# Designing a minibinder against a Pedobacter DUF4288 protein

The surface that the binder covers on this DUF4288 domain-containing protein from Pedobacter runs from the end of a helix through a loop into neighbouring strands, offering aromatic and aliphatic side chains alongside exposed backbone. Nothing here draws on binding measurements; every structure and every effect is a prediction.

Target sequence: MKWFVVRYIYQIITGEGDHAPQFDEQLRLIVSEDSTEALLKAEAQAEGFHLPFRNCRGEMVTWNFICVADLYEIQSPTDGSELASVLHEPVDVDAFLANVNQHKSYLQELLPFSTPSIKLF

Starting binder, 66 residues: MELSKEEAKEIAREVLEEYREEYGLTDEDIEFGIEVLEEQLEFGADQIGISPEAFTKRYIPAIFPR

The two are predicted to dock like this:
């Protein structure tokens, strides 16, 4: 049996969907004999991961499965294992680094001497 | 992971209280959110690879649209 990282794409739909589109990317681990079986398993399970619910306005909210967008084998994970790598070639480098630094600042709040920052979630 | 209903409610309440000021949640909103989050946690309990707290935070904006 082999380990696979699978990237699932969902659209979050509220009510009749006449709102700004929202998308959710989820990385999940799949254990399978090969990549073909892993893909079939992932697609078969994808719609079962999310339970529809009503929001505070009474509207139905669903995670509508779009596709599996990535699938690759990994070794059994250990401390320091690489799970994913994404190459970025941003047009606006300063904007990219500003966003990265916002995320860094949020994480630094876990340290005992950090300065509070705004909540990004 | 295995979560009892009571554990799921406690996690849900703690997360919702964290968002109370930002979202202007009333006590009734908190109880509504607990009901939704408890169901999400129970449904997804055997499929969660992240912490239950992080899992429930995903749903906050969807339960209480701004």
């Amino acid at each position: 049996m082999k380990w696979f990282v699978v990237r699932y794409i969902y659209q979050i739909i509220t009510g009749e969907g006449d709102h700004a589109p929202q998308f959710d990317e989820q990385l999940r681990l799949i254990v399978s004999e090969d990549s073909t079986e892993a893909l079939l398993k992932a697609e078969a399970q994808a719609e079962g991961f999310h339970l529809p619910f009503r929001n505070c306005r009474g509207e139905m909210v669903t995670w509508n499965f779009i596709c599996v967008a990535d699938l690759y084998e990994i070794q059994s994970p250990t401390d320091g294992s690489e799970l994913a790598s994404v190459l970025h070639e941003p047009v606006d480098v300063d904007a990219f680094l500003a966003n990265v630094n916002q995320h860094k600042s949020y994480l630094q709040e876990l340290l005992p001497f950090s300065t509070p920052s705004i909540k990004l979630f | 992971m295995e979560l009892s209903k009571e554990e799921a409610k406690e996690i849900a309440r703690e997360v919702l209280e964290e968002y109370r000021e930002e979202y202007g949640l009333t006590d009734e909103d908190i109880e509504f959110g607990i009901e939704v989050l408890e169901e999400q946690l129970e449904f997804g309990a055997d499929q969660i690879g992240i912490s239950p707290e992080a899992f429930t935070k995903r749903y906050i904006p969807a339960i209480f649209p701004r």

The binder meets this surface with its second and third helices and adjoining loops. Each variant is made from the working design, the best so far, and compared with it.

## Phe43His and Gln47Asn

Q: What happens with Phe43His in helix 2 and Gln47Asn in the following loop?

A: The ranking stays about the same, and neither is kept. Phe43 lies against the target's Gly48, Phe49, His50 and Leu51. Histidine packs only against Leu51 but hydrogen-bonds to the Gly48 backbone, which may offset the lost packing. Asn47, like the glutamine, touches target Phe49.

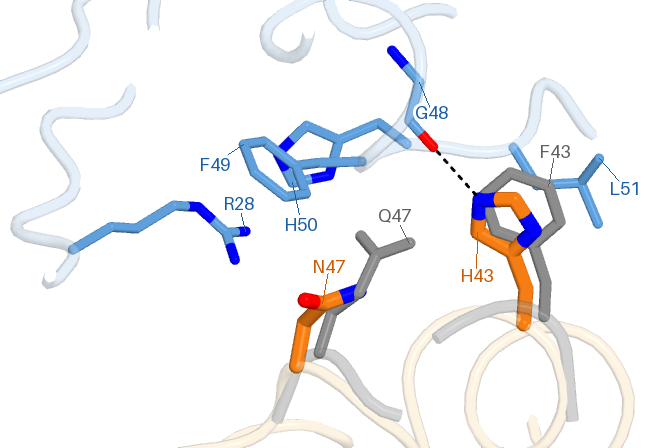
Phe43His and Gln47Asn near target Arg28 and Gly48 to Leu51, with old side chains gray, new ones orange and target residues blue. In every panel, a dashed line is a polar contact in that particular model; the discussion ignores those that don't recur across predictions.

## Glu18Asp, Gln40Met and Arg58Glu

Q: How do Glu18Asp, Gln40Met and Arg58Glu, one in each helix, fare?

A: This variant ranks far lower and cannot be placed reliably on the target. Methionine cannot reproduce Gln40's hydrogen bond to the target's Leu51 backbone, a possible cause. Glu18 has no steady contact and Arg58 sits near the like-charged target Arg28, but the three effects cannot be separated.

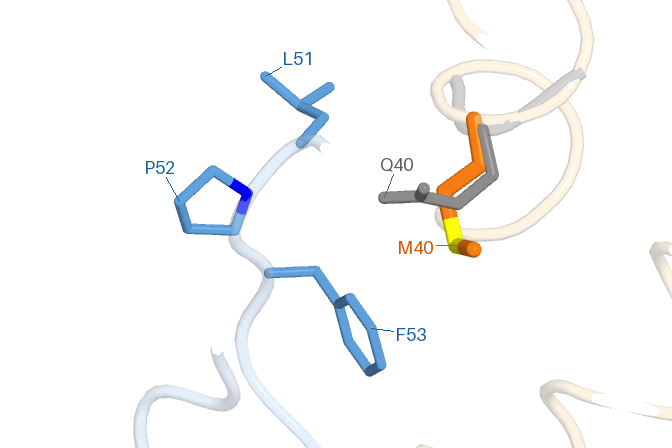
Gln40Met near target Leu51, Pro52 and Phe53, with the variant laid onto the earlier pose.

## Glu22Asn, Phe32Arg and Ala62Phe

Q: What about Glu22Asn in helix 1, Phe32Arg in helix 2 and Ala62Phe in helix 3?

A: Predicted affinity hardly moves, so none is adopted. Position 22 stays off the interface. Arg32 trades packing against target Asn55 and Cys56 for a hydrogen bond to the Cys56 backbone. Where Ala62 meets only target Phe53, phenylalanine also reaches Ile12 and Trp63. A gain and a loss may be cancelling.

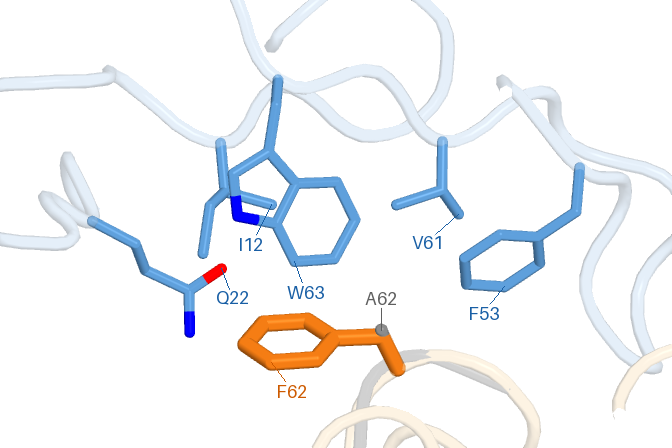
Ala62Phe near target Ile12, Phe53 and Trp63.

## Phe43Met, Tyr59Asp and Arg66Tyr

Q: What do Phe43Met, Tyr59Asp in helix 3 and Arg66Tyr at the C-terminus do?

A: The modelled interaction gets much weaker, with no dependable pose. Two rings go at once: Phe43 from the target's Gly48 to Leu51 stretch, and Tyr59 from target Phe53 and Trp63. Their combined loss plausibly matters more than replacing Arg66, which only grazes target Arg57.

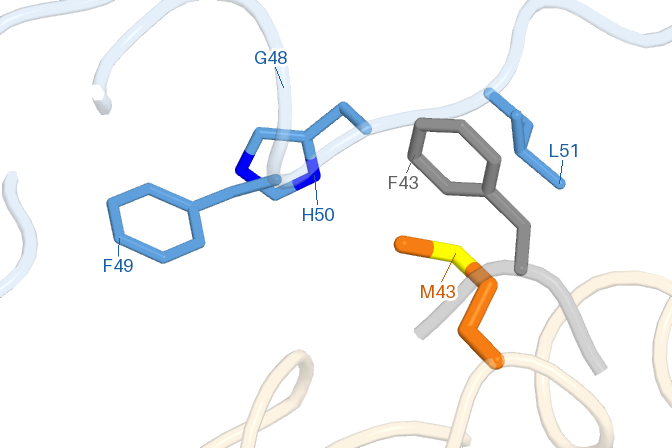
Phe43Met near target Gly48 to Leu51.

## Phe43His and Arg58Lys

Q: And Phe43His paired with Arg58Lys?

A: It ranks level with the working design, which stays. His43 again bonds to the target's Gly48 backbone and rests against Leu51. Lys58 forms a salt bridge with target Asp24, whereas arginine lay near Arg28. The charge pairing looks better, yet the variant gains nothing overall.

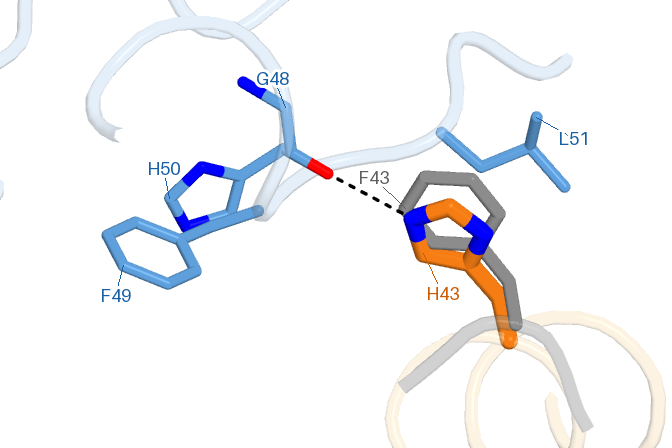
Phe43His near target Gly48 to Leu51.

## Phe43Leu and Ile63Asn

Q: Where do Phe43Leu and Ile63Asn, in helix 3, leave the design?

A: Far lower in the ranking, with its position on the target uncertain. Binder Ile63 packs against target Phe53 and makes a backbone-to-backbone hydrogen bond with Cys56. Polar asparagine probably suits that ring poorly, though leucine also removes Phe43's broad, flat face.

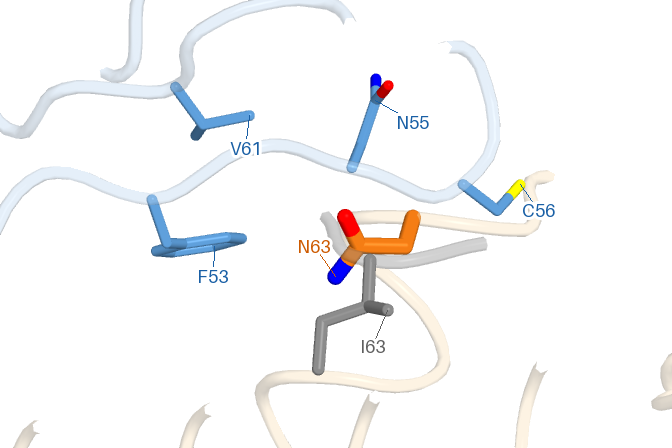
Ile63Asn near target Phe53, Asn55 and Cys56, with the variant laid onto the earlier pose.

## Gln40Gly and Phe64Val

Q: What follows from Gln40Gly and, in the C-terminal loop, Phe64Val?

A: Predicted affinity decreases sharply, and no convincing complex emerges. Glycine has no side chain to bond to the target's Leu51 backbone and tends to loosen helices. Valine has less reach than Phe64, which rests on target Cys56. Either could be responsible.

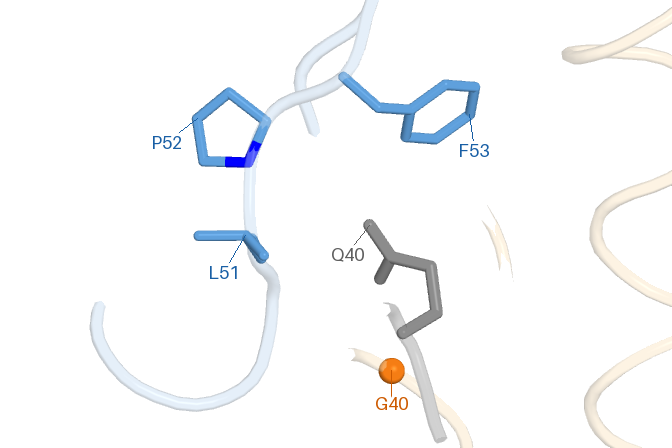
Gln40Gly near target Leu51, Pro52 and Phe53, with the variant laid onto the earlier pose.

## Phe32Val and Gln47Leu

Q: How does the binder respond to Phe32Val and Gln47Leu?

A: It ranks much lower. Val32 keeps the contact with target Cys56 but loses Asn55, and Leu47 does not hold Gln47's contact with target Phe49. The interface thins at both ends of helix 2, which may explain the drop.

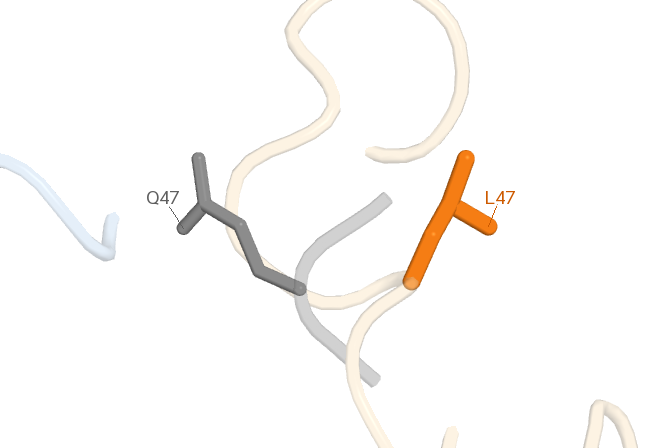
Gln47Leu, with the old binder laid onto the new pose and no target residue close enough to draw.

## Phe43Leu, Tyr59Trp and Arg66Glu

Q: What is the effect of Phe43Leu, Tyr59Trp and Arg66Glu?

A: The modelled interaction gets far weaker, and the pose is unreliable. Leucine may cover the target's Gly48 to Leu51 stretch less well, while tryptophan may crowd target Phe53 and Trp63. Glu66 reverses a charge near target Arg57. No single cause can be singled out.

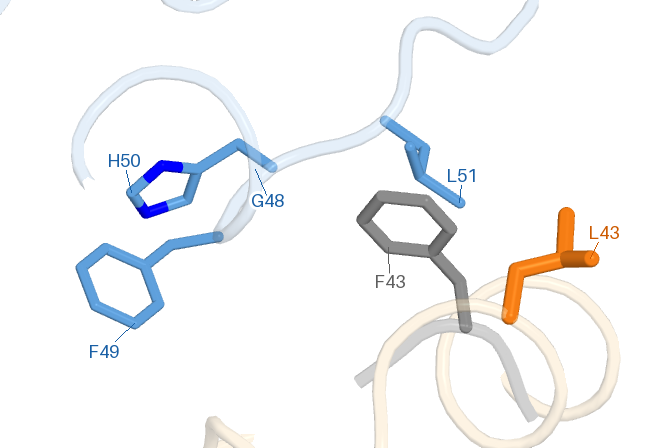
Phe43Leu near target Gly48 to Leu51.

## Tyr19Phe and Arg66His

Q: What comes of Tyr19Phe in helix 1 with Arg66His?

A: The ranking is essentially unchanged, and neither is carried forward. Position 19 has no steady target contact with or without its hydroxyl, and His66 brushes target Arg57 as lightly as arginine does. Both appear peripheral.

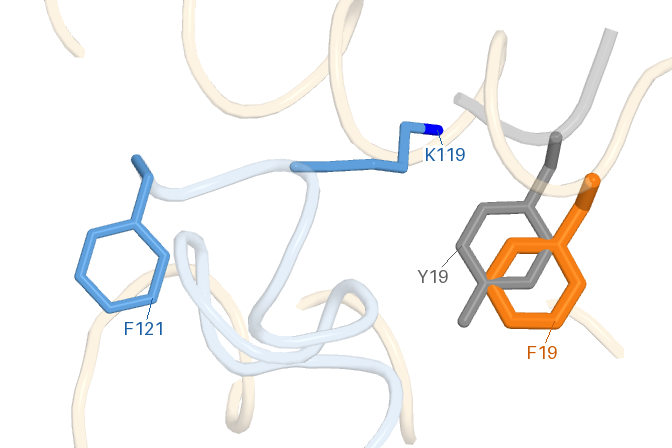
Tyr19Phe with target Lys119 and Phe121.

## Val36Ala and Ala62Gly

Q: What happens with Val36Ala in helix 2 and Ala62Gly?

A: Predicted affinity decreases steeply, leaving no trustworthy pose. Both original residues pack against target Phe53, from different helices. Trimming them together probably uncovers that ring, and glycine may also destabilize helix 3.

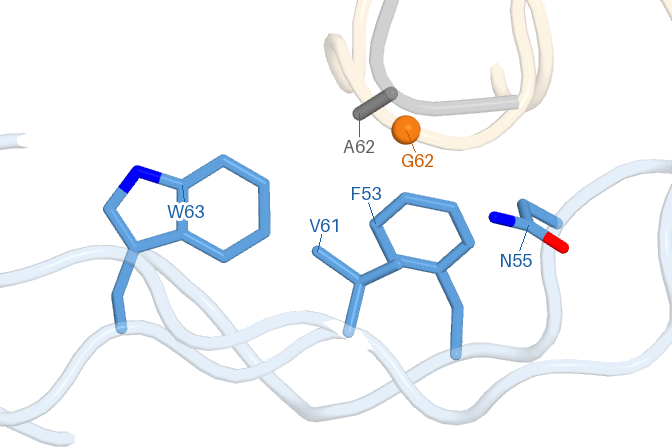
Ala62Gly near target Phe53, Asn55, Val61 and Trp63.

## Gly44Leu, Tyr59Glu and Ala62Leu

Q: How do Gly44Leu in helix 2, Tyr59Glu and Ala62Leu fare?

A: The variant ranks higher and becomes the working design, with all three changes. Leu62 packs against target Ile12 and Trp63 in place of alanine's contact with Phe53, and binder Gln40 now meets Phe53. Glu59 only skims Phe53 and Trp63, which tyrosine packed against. Leu44 has no steady contact but may stabilize its helix. Leu62's hydrophobic reach is a plausible source of the gain, though it is not tested alone.

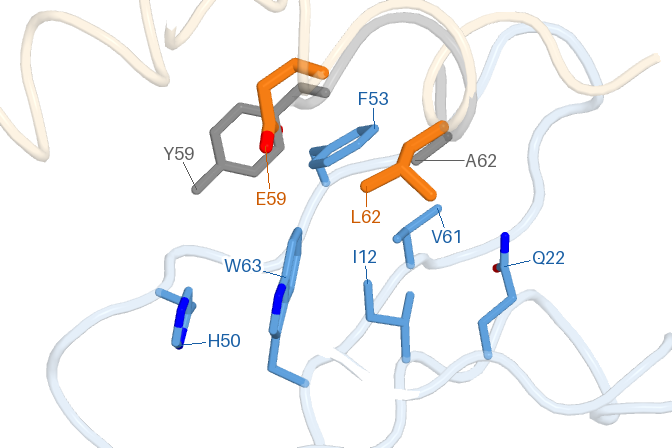
Ala62Leu and Tyr59Glu near target Ile12, Phe53 and Trp63.

## Ala54Glu and Glu59Met

Q: What do Ala54Glu and Glu59Met, both in helix 3, do?

A: The modelled interaction gets stronger, and both join the working design. Met59 restores packing against target Phe53 and Trp63, while binder Gln40 loses its Phe53 contact. A flexible, nonpolar chain should suit those rings better than a carboxylate. Position 54 has no steady contact before or after, although an indirect contribution remains possible.

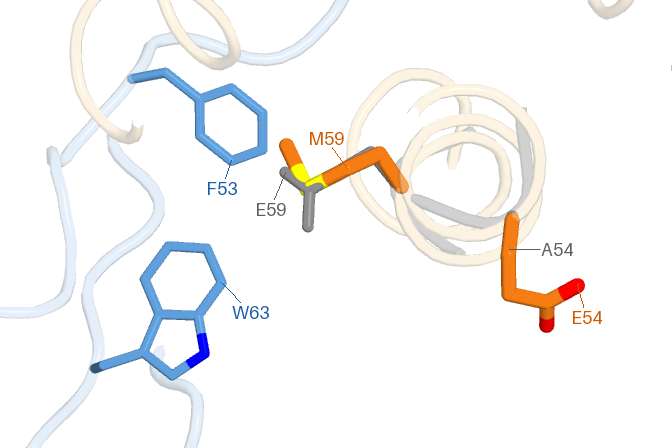
Glu59Met and Ala54Glu with target Phe53 and Trp63.

## Phe32Gln, Leu62Tyr and Arg66Glu

Q: What about Phe32Gln, Leu62Tyr and Arg66Glu?

A: The variant ranks far lower and finds no reliable placement. Glutamine removes the ring against target Asn55 and Cys56, and Glu66 reverses the terminal side chain's charge. Tyrosine may fit poorly beside target Ile12 and Trp63, but phenylalanine was accommodated there earlier, so bulk alone is a doubtful explanation.

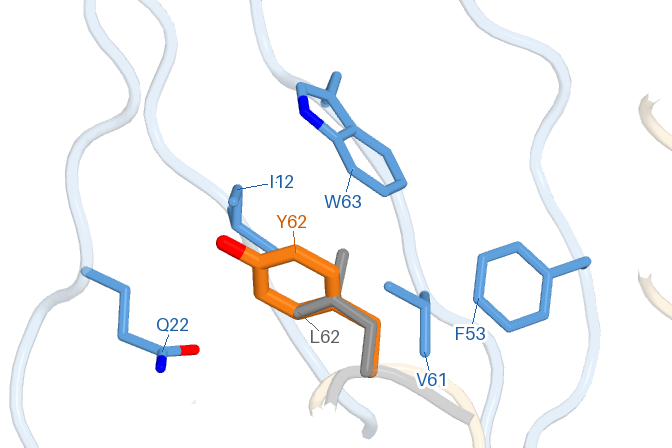
Leu62Tyr near target Ile12, Phe53 and Trp63.

## Phe32Tyr, Glu39Asp and Leu44Met

Q: What results from Phe32Tyr, Glu39Asp and Leu44Met along helix 2?

A: Predicted affinity holds about steady, and the working design stays. Tyr32 preserves the ring's packing and adds hydrogen bonds to the backbone of target Arg54 and Asn55. The shorter Asp39 nearly loses target Leu51, and Met44 gives up Leu44's faint touch on Phe49. These effects may balance.

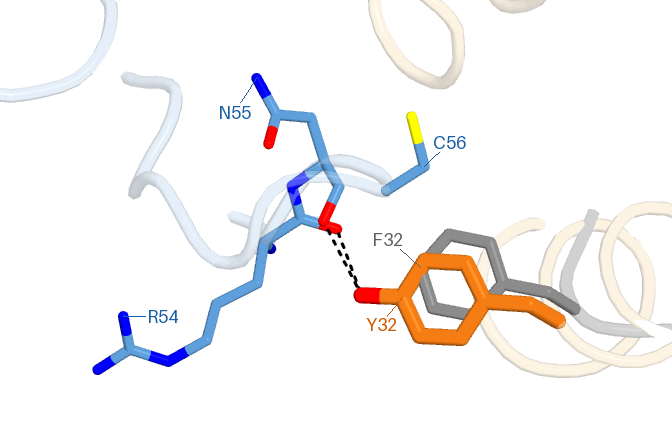
Phe32Tyr near target Arg54, Asn55 and Cys56.

## Val36Leu and Gln40Leu

Q: How do Val36Leu and Gln40Leu compare with the working design?

A: They rank lower. Leu36 still meets target Phe53, and Leu40 packs against Leu51 and Phe53, but Gln40's hydrogen bond to the Leu51 backbone is gone. Nonpolar contact may be a poor substitute for that bond, or the larger residue at 36 may fit less well.

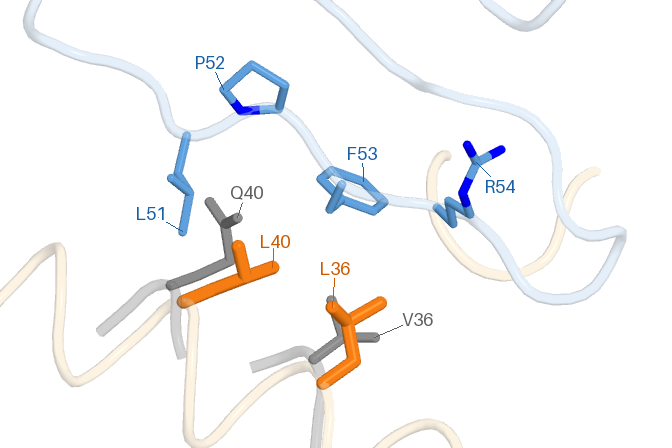
Gln40Leu and Val36Leu near target Leu51 to Arg54.

## Phe32Tyr, Val36Thr and Phe43Leu

Q: What happens when Phe32Tyr comes with Val36Thr and Phe43Leu?

A: The modelled interaction gets weaker. Tyr32 again bonds to the target backbone, and Thr36 stays against target Phe53, though with a polar hydroxyl. Leu43 retains target Leu51 but loses Phe49 and His50, while binder Leu44 gains Leu51 and Glu39 loses it. Reduced coverage at 43 and added polarity at 36 are both plausible costs.

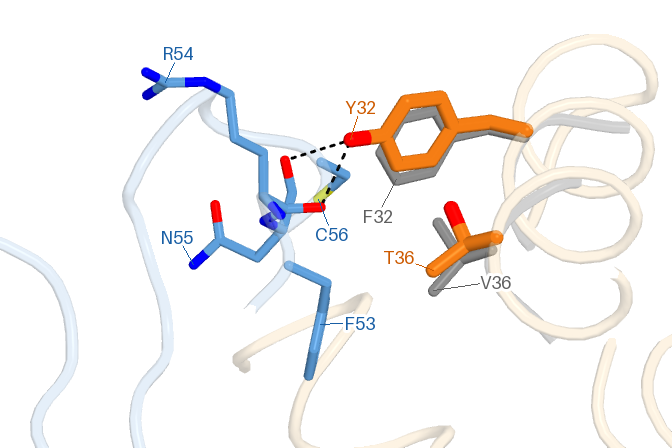
Phe32Tyr and Val36Thr near target Phe53 to Cys56.

## Val36Ile and Phe43His

Q: What do Val36Ile and Phe43His do together?

A: Predicted affinity decreases. Ile36 keeps the contact with target Phe53. His43 bonds to the backbone of Gly48 and Phe49 and packs against His50 and Leu51, but no longer against Phe49. Since earlier His43 variants held level, isoleucine's extra bulk is a suspect, although the working design has since changed and the contacts do not settle it.

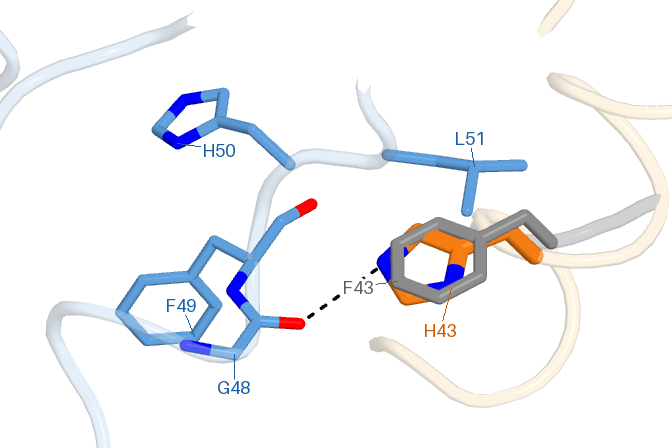
Phe43His near target Gly48 to Leu51.

## The overall best design

The best design is the one reached with Ala54Glu and Glu59Met. Relative to the start it carries Gly44Leu, Ala54Glu, Tyr59Met and Ala62Leu. It ranks far higher than the start, and its interface is predicted with confidence.

Final sequence: MELSKEEAKEIAREVLEEYREEYGLTDEDIEFGIEVLEEQLEFLADQIGISPEEFTKRMIPLIFPR

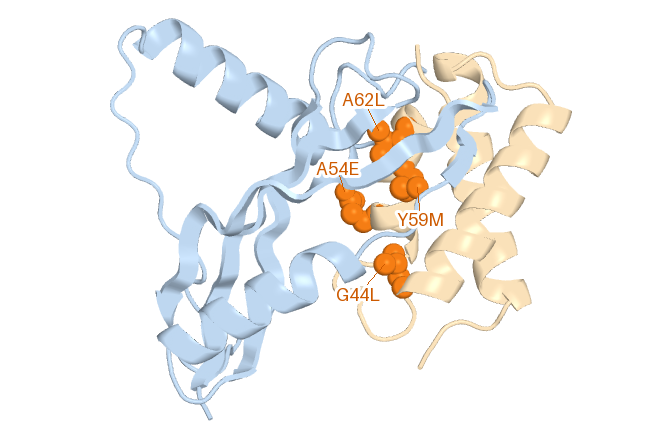
The whole final complex, with the target pale blue, the binder pale orange and side chains that differ from the start as orange spheres.

## What this target wants from a binder

The predictions favor nonpolar cover for the target's Phe53, Trp63 and Ile12. Binder Val36, Met59 and Ile63 surround Phe53, Met59 also meets Trp63, and Leu62 spans Trp63 and Ile12. Valine looks the safest size at 36, since every variant replacing it ranks lower.

Along the target's Phe49 to Leu51 stretch, they favor a ring at binder position 43, preferably phenylalanine, with Gln40 bonding to the Leu51 backbone, Glu39 against Leu51 and Gln47 against Phe49. Around target Asn55 to Arg57, they favor phenylalanine or tyrosine at 32, together with Phe64, Pro65 and the backbone hydrogen bonds from positions 63 and 65.

They argue against trimming the side chains around Phe53, making position 63 polar, removing Gln40's hydrogen bond, or putting an aliphatic residue at 43. Extra polar bonds bring no evident predicted gain in variants that also give up packing. Because every variant combines changes, these preferences are inferences about individual positions.